# Side-chain swaps in a minibinder against a BetI-type repressor domain

## The starting design and its site

The starting design is a 73-residue minibinder of three helices, which lays its first and third helices against a largely helical face of the target. That target is a BetI-type transcriptional repressor C-terminal domain-containing protein from Pseudomonadota, and the sequence shown may be a single domain of it. All structures and outcomes here are computed, and none has been checked by experiment.

Target sequence: MLELLRRHMDAEAMQLTTLMGDNAQLPEQMLARLEAWASTLNHDADWCMLSIELQLHARRSPSFATEYQKVWDRHQSEIGGVIDLLFEKLGRSTPAEPHELAAAFMALSHGLALQKTADRQELTGRLIMVFLRGLIASST

Starting design: PPPLSAEEQFIIVQIRFKELMRAAKEAGGNPTEAEVEAAYREVRATLDAHGATQPALEILEVIRDYSLRLARR

Here is the predicted structure of the unmutated complex.
């Protein structure tokens, strides 16, 4: 169990490092990496239903909600950092706070996973990228 | 060994049950009740050995109950 935890945490840290890239990364390369990452999202409908069950439980348990919110805020902050860096590399301003945009993309991902669709392995990632590209197109 | 943080305990619960769901999907179905209870016992023992927190025990109970509902369908 502890070795499984360590390998999981190392893999998630490496994934984030890959998405952020280095100073030489072009915004188009970052978008391609984001699209590749999005296509590998393991969106199991049952797993997303569990996430919703946990959010509902948090509304009934204040001590649980406090700790669950920390985990949620960390994920949101990481996604917000990726969005912020992408727009910086594009020379554009985000049309809302990066952490708010992150929350919206997290909500979109969960909502798409809940929808009944057959053969949708890449649908969530593809639509996330459609919305991200639309957001970029509307920015200044 | 030092106790695990609440976040680390959340991750252990989730990754163990994610593996359970993935293995069952590869076998063409849902996990069995016996498989859910075995995973529960394994995770519970790990949390108890590493300073189980009340929030982590709550997440474990939520995920167990959800997994049992899947097993019964």
């Amino acid at each position: 169990m502890l070795e499984l935890l360590r390998r999981h945490m190392d893999a998630e840290a490496m994934q984030l490092t890959t998405l952020m890239g280095d100073n030489a990364q072009l915004p188009e390369q970052m978008l391609a990496r984001l699209e590749a990452w999005a296509s590998t999202l393991n969106h199991d409908a049952d797993w997303c239903m569990l996430s919703i069950e946990l959010q509902l439980h948090a509304r009934r348990s204040p001590s649980f909600a406090t700790e669950y919110q920390k985990v949620w805020d960390r994920h949101q902050s990481e996604i917000g950092g990726v969005i912020d860096l992408l727009f910086e590399k594009l020379g554009r301003s985000t049309p809302a706070e990066p952490h708010e945009l992150a929350a919206a993309f997290m909500a979109l991902s969960h909502g798409l996973a809940l929808q009944k669709t057959a053969d949708r392995q890449e649908l969530t990632g593809r639509l996330i990228m459609v919305f991200l590209r639309g957001l970029i197109a509307s920015s200044t | 060994p030092p106790p695990l943080s609440a976040e680390e305990q959340f991750i252990i619960v989730q990754i163990r049950f994610k593996e359970l769901m993935r293995a069952a999907k590869e076998a063409g179905g849902n996990p069995t009740e016996a498989e859910v209870e075995a995973a529960y016992r394994e995770v519970r023992a790990t949390l108890d050995a590493h300073g189980a927190t009340q929030p982590a025990l709550e997440i474990l109970e939520v995920i167990r109950d959800y997994s049992l509902r899947l097993a019964r369908r």

Binder helix 1 meets target L5, H8 and W47, along with the stretch from E67 to R74. Helix 3 covers target L50, L54, H57 and F64, with a salt bridge from binder R69 to target E53. The opening loop and helix 2 reach the target's N-terminus. Each round makes one or two swaps in the running best and is judged against it.

## Helix 1 and the surface around W47 and F64

Round 1 makes the swap Q14M, replacing a helix 1 glutamine that lies against target W47. The variant comes out ahead in the prediction and becomes the running best. M14 keeps W47 and also reaches target V71, while binder E7 shifts its packing to target K70. A flexible, nonpolar side chain probably suits these hydrophobic neighbours better than an amide does.

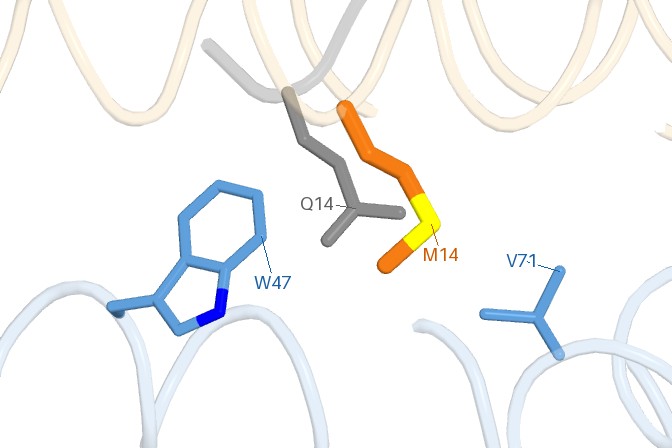
Q14M beside target W47 and V71, with the old side chain in gray, the new one in orange and target residues in blue. Here and below, any dashes link polar atoms that lie close in one sampled model; the discussion ignores those that don't recur across predictions.

Round 2 pairs F10L in helix 1 with E58M in helix 3. F10 rests on target F64, E67 and Y68, while E58 touches F64 and hydrogen-bonds to target S61. The pair is predicted to weaken binding greatly and is dropped. The variant cannot be placed reliably on the target, so there are no new contacts to read. Both swaps may disturb the fit around F64, but their effects cannot be separated.

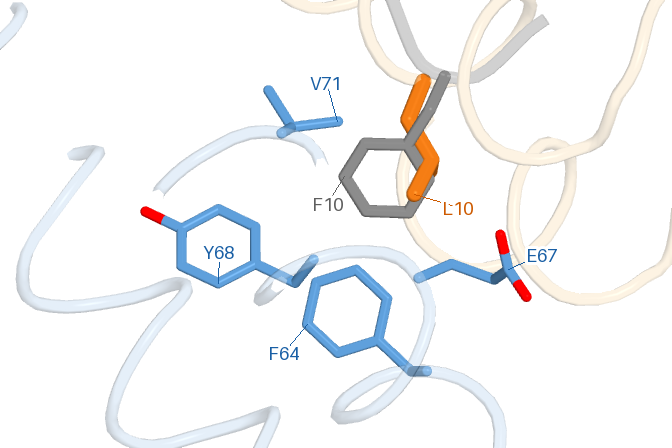
F10L with target F64, E67, Y68 and V71.

Round 3 puts asparagines into helix 1 through A6N and I15N. A6 touches target E67, and I15 sits among target L4, L5 and H8. This design falls far behind in the prediction and is set aside. No dependable bound arrangement emerges. An amide facing leucines could be costly to bury, although the change at position 6 may share the blame.

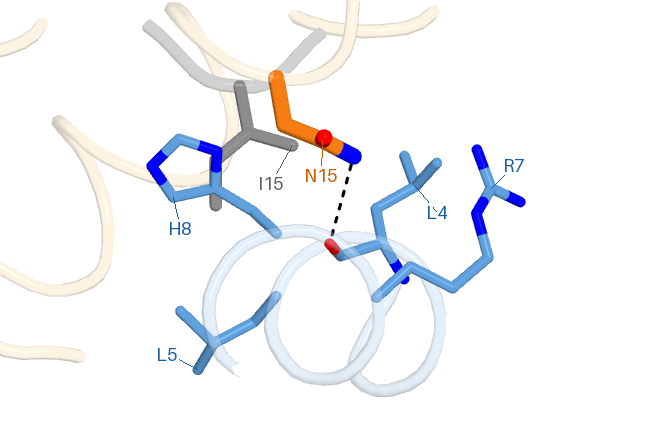
I15N with target L4, L5, R7 and H8.

In round 4, I12F and K18F replace an isoleucine touching target M1 and L5 and a lysine lying on target W47. Together they are expected to hurt, and neither is kept. F12 meets target L4 instead, while F18 stays on W47. The ring may be too bulky at position 12, or the positive charge may be missed at 18; this round cannot distinguish the two.

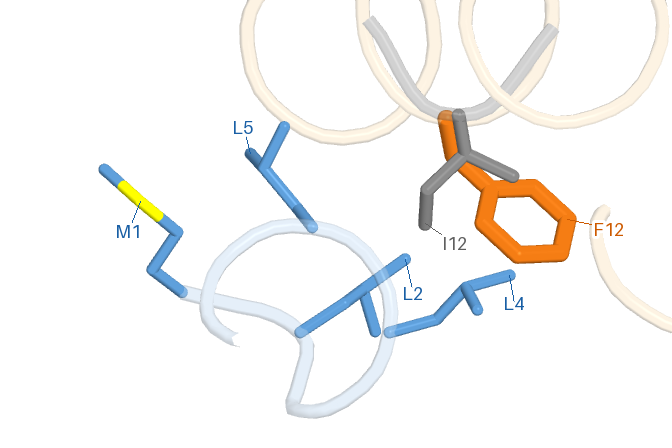
I12F with target M1, L2, L4 and L5.

Round 5 tries F10M alone, removing the ring that lies against target F64, E67 and Y68. The swap is predicted to strengthen binding and joins M14 in the running best. M10 keeps the same partners. Elsewhere, binder I11 gains target V71, binder I59 gains target Y68, and binder R22 forms a salt bridge with target D44, though some other contacts lapse. A slimmer, unbranched chain may let both helices settle more comfortably.

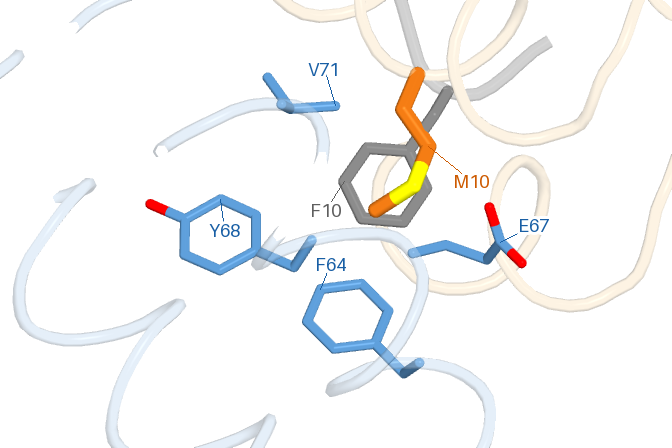
F10M with target F64, E67, Y68 and V71.

Round 6 makes K18V. In the running best, this lysine both lies along target W47 and forms a salt bridge with target D44. The prediction puts the variant far behind, so lysine stays. V18 still touches W47, but the salt bridge disappears, as does the contact of binder M21 with W47. The position seems to need reach and positive charge, and valine has neither.

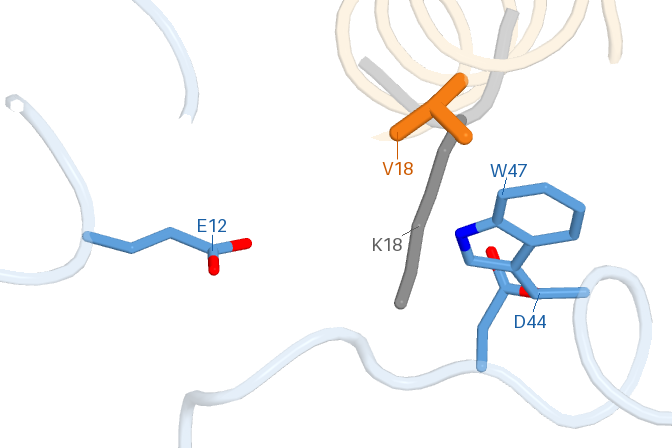
K18V with target E12, D44 and W47.

## The rims near H43 and L2

Round 7 combines K25Y and E26N at the far end of helix 1. Both original residues touch target H43, and K25 also pairs with the charge of target D46. Predicted binding is about the same, and the swaps are not adopted. Y25 keeps H43 without the salt bridge, while N26 only grazes the histidine. That salt bridge appears to add little, perhaps because water competes for it at the rim.

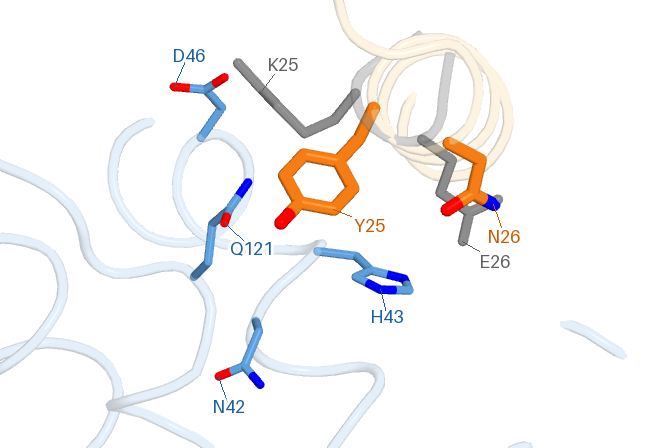
K25Y and E26N with target N42, H43, D46 and Q121.

In round 8, L4Q alters the binder's opening loop, where the leucine leans on target L2. The variant comes out level in the prediction, leaving the running best as it is. Q4 hardly reaches L2, which suggests that this hydrophobic contact bears little of the load.

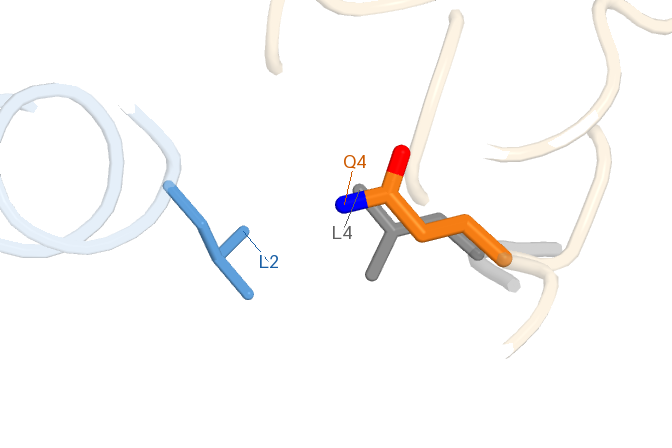
L4Q in the binder, beside target L2.

## Helix 3 and the stretch from D46 to F64

Round 9 tests E58Y, at the glutamate that hydrogen-bonds to target S61 and touches target F64. The swap is expected to hurt and is discarded. Y58 keeps F64 and trades S61 for packing and a hydrogen bond with target H57. These contacts do not explain the setback, though the added bulk or the lost negative charge could matter.

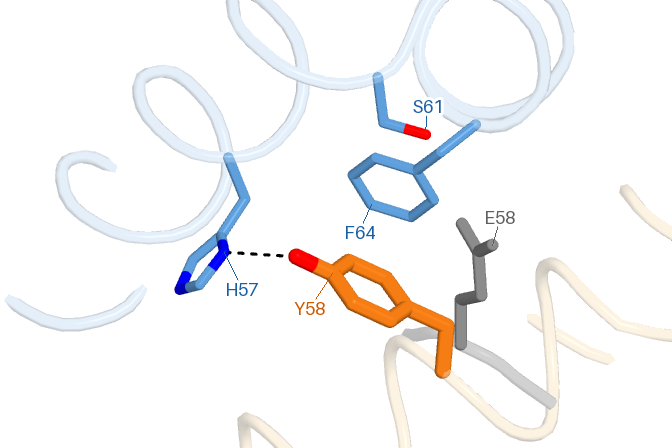
E58Y with target H57, S61 and F64.

Round 10 makes L70I, near the end of helix 3, where the leucine touches target D46. The prediction is essentially unchanged, and leucine is retained. I70 also touches D46, while binder M21 loses target W47. The branching of this outlying side chain seems to matter little.

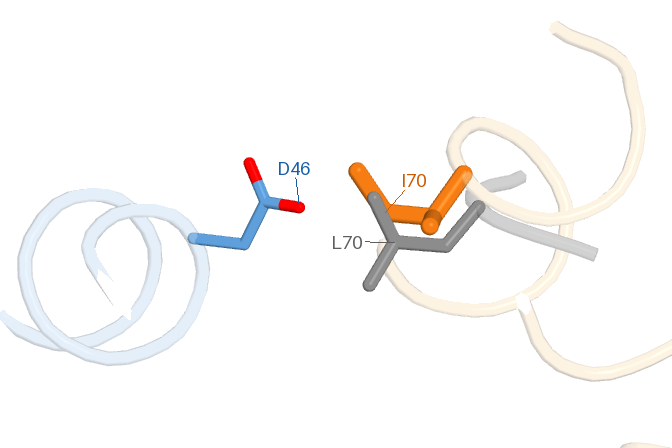
L70I beside target D46.

Round 11 introduces V62T, at a valine that sits against target L54 and H57. This is predicted to weaken binding, so valine remains. T62 keeps L54 but loses H57; binder I63 also leaves L54, and the salt bridge from binder R22 to target D44 breaks. Threonine has nearly the shape of valine, so the likely cost is a hydroxyl where the surface prefers a methyl group.

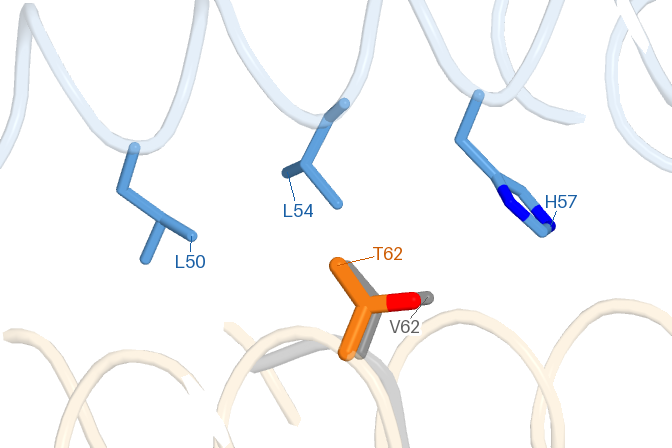
V62T with target L50, L54 and H57.

## Helix 1 and its flanks

Round 12 shortens the isoleucine that touches target L5, through I12V. The swap is expected neither to help nor to hurt, and it is not carried forward. V12 still reaches L5, so the extra carbon of isoleucine appears dispensable.

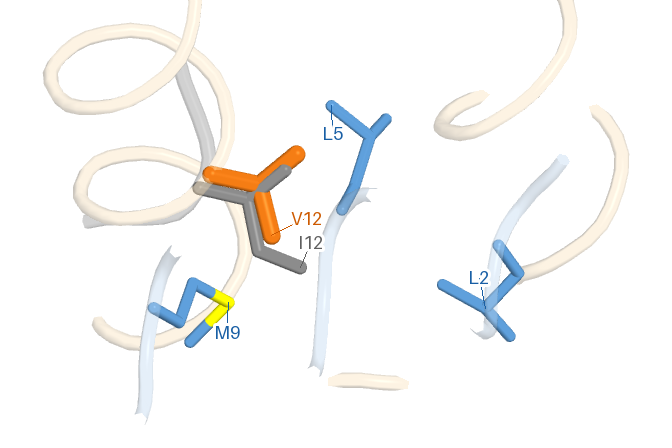
I12V with target L2, L5 and M9.

Round 13 joins L4W to M10H. Binder L4 contacts target L2, and M10 lies against target F64, E67 and Y68. The variant comes out far behind in the prediction and is rejected. Its position on the target is too uncertain to assign contacts. Since position 4 tolerates glutamine, suspicion falls on the polar histidine at a largely nonpolar site, but a bulky tryptophan in the loop could also be responsible.

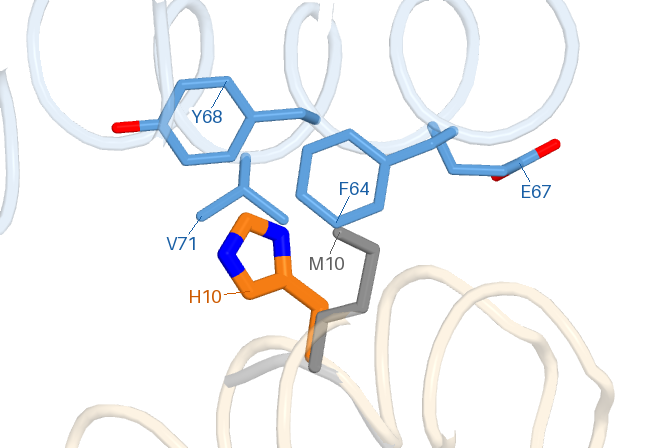
M10H, laid onto the earlier design's pose, with target F64, E67, Y68 and V71.

Round 14 makes I12T and R22H. I12 touches target L5, while R22 forms salt bridges with target E12 and D44. Predicted binding hardly moves, and the running best stands. T12 shifts to target L4, H22 finds no lasting partner, and binder E7 loses its salt bridge with target R74. Unless the swaps offset each other, these charge pairs seem less important than the one at position 18.

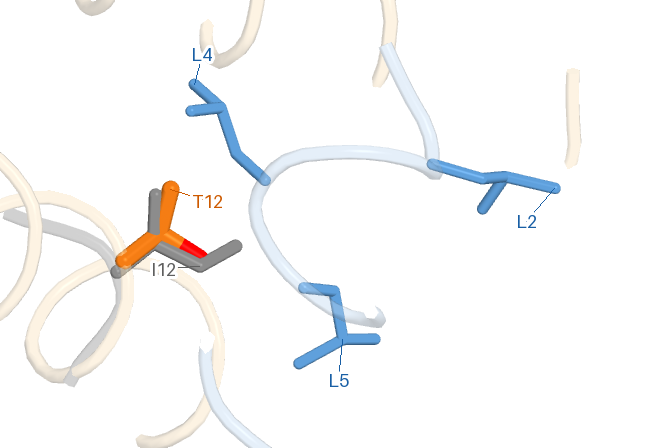
I12T with target L2, L4 and L5.

In round 15, K25R changes the lysine that touches target H43 and pairs with target D46. The two designs are about even in the prediction, so lysine is kept. R25 stays against H43 and hydrogen-bonds to its backbone, giving up the salt bridge. As in round 7, this position looks permissive.

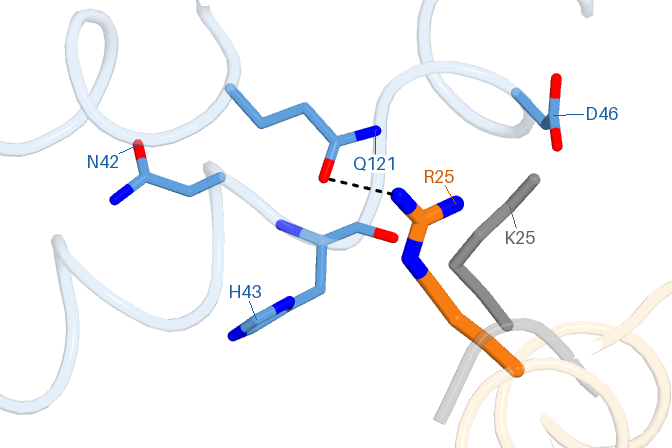
K25R with target N42, H43, D46 and Q121.

## The L50 patch and the helix 2 edge

Round 16 makes I63F in helix 3, where the isoleucine rests on target L50 and L54. The swap is predicted to weaken binding and is left out. F63 keeps both leucines and reaches target W47, but binder M21 moves from W47 to L50, and binder E7 and I11 lose target K70 and V71, respectively. The larger ring probably gains its contact by crowding helix 1.

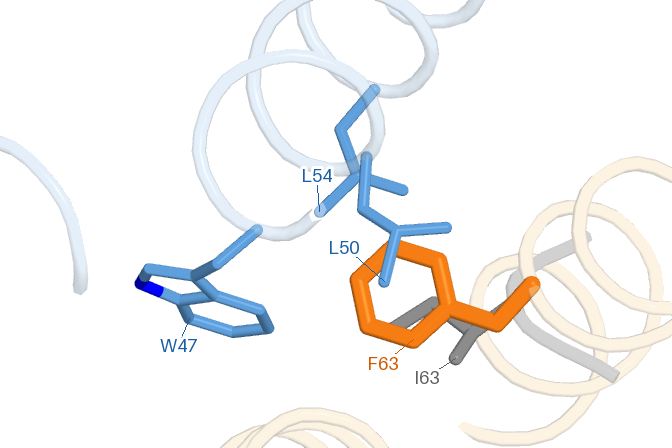
I63F with target W47, L50 and L54.

Round 17 tries H50N, at a helix 2 histidine that has no consistent contact with the target in the running best. The prediction shows no real difference, and histidine stays. N50 merely brushes target L2, as might be expected of a position outside the main interface.

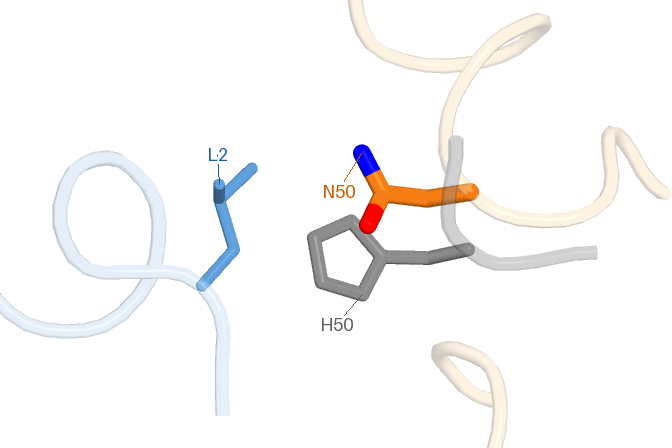
H50N in the binder, beside target L2.

Round 18 combines K18R and I63A. K18 lies on target W47 and pairs with target D44, while I63 touches target L50 and L54. The variant comes out ahead in the prediction, and both swaps are kept. R18 retains its partners and adds a salt bridge with target E12. A63 touches only L50, while binder M14 leaves target V71, reaches L50 and L54, and gains a backbone hydrogen bond with W47. The hydrogen bonds from binder E58 to target S61 and from binder Y66 to target D46 are lost. Arginine may span the acidic residues better, and alanine may make room for M14, but neither swap is tested alone.

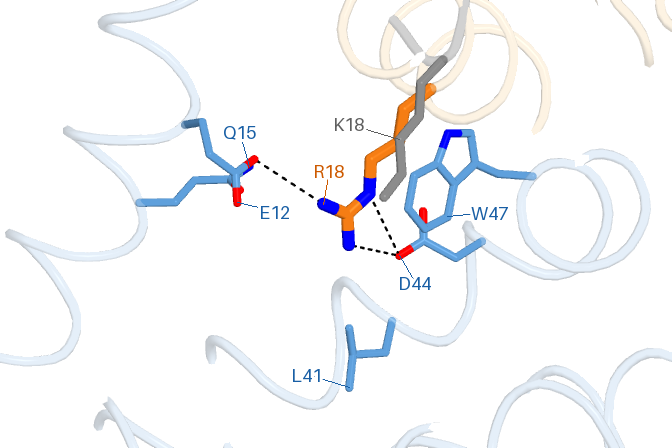
K18R with target E12, Q15, L41, D44 and W47.

## The interface as a whole

The best design overall is that of round 18. It carries F10M, Q14M, K18R and I63A, and it comes out far ahead of the start in the prediction, with a confidently modelled interface.

Final design: PPPLSAEEQMIIVMIRFRELMRAAKEAGGNPTEAEVEAAYREVRATLDAHGATQPALEILEVARDYSLRLARR

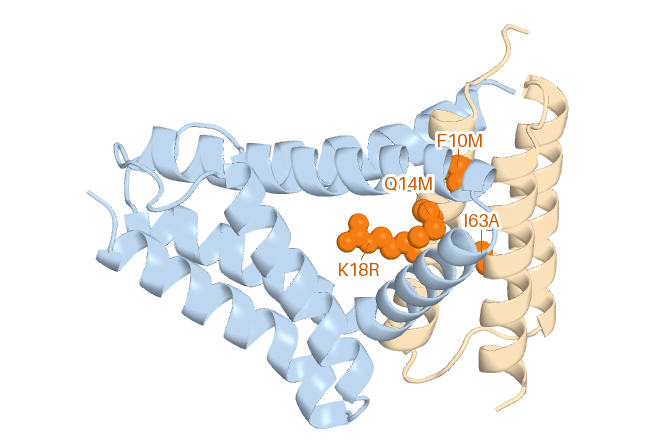
The whole final complex, with the target in pale blue, the binder in pale orange and side chains that differ from the start as orange spheres.

The predictions favor flexible, nonpolar side chains at binder positions 10 and 14. Methionine is expected to help at each, on the evidence of single swaps: M10 covers target F64, Y68 and V71, and M14 covers target W47, L50 and L54. Leucine and histidine at 10 and asparagine at 15 are best treated with caution, although each appears only in a double swap. Position 18 appears to need a long, positively charged side chain that lies along target W47 and reaches D44 and, in the case of arginine, E12.

On helix 3, the predictions favor valine over threonine at 62 and glutamate over tyrosine at 58. Position 63 suits a modest aliphatic residue, with alanine favored in the company of R18. Binder I59, Y66 and R69 also line the interface but remain untested. Positions 4, 12, 22, 25, 26, 50 and 70 each accept some change without predicted gain. What the predictions favor, then, is a closely fitted nonpolar centre with a long cation beside it, avoiding polar groups in that centre, added aromatic bulk at 58 or 63, and a short, uncharged residue at 18.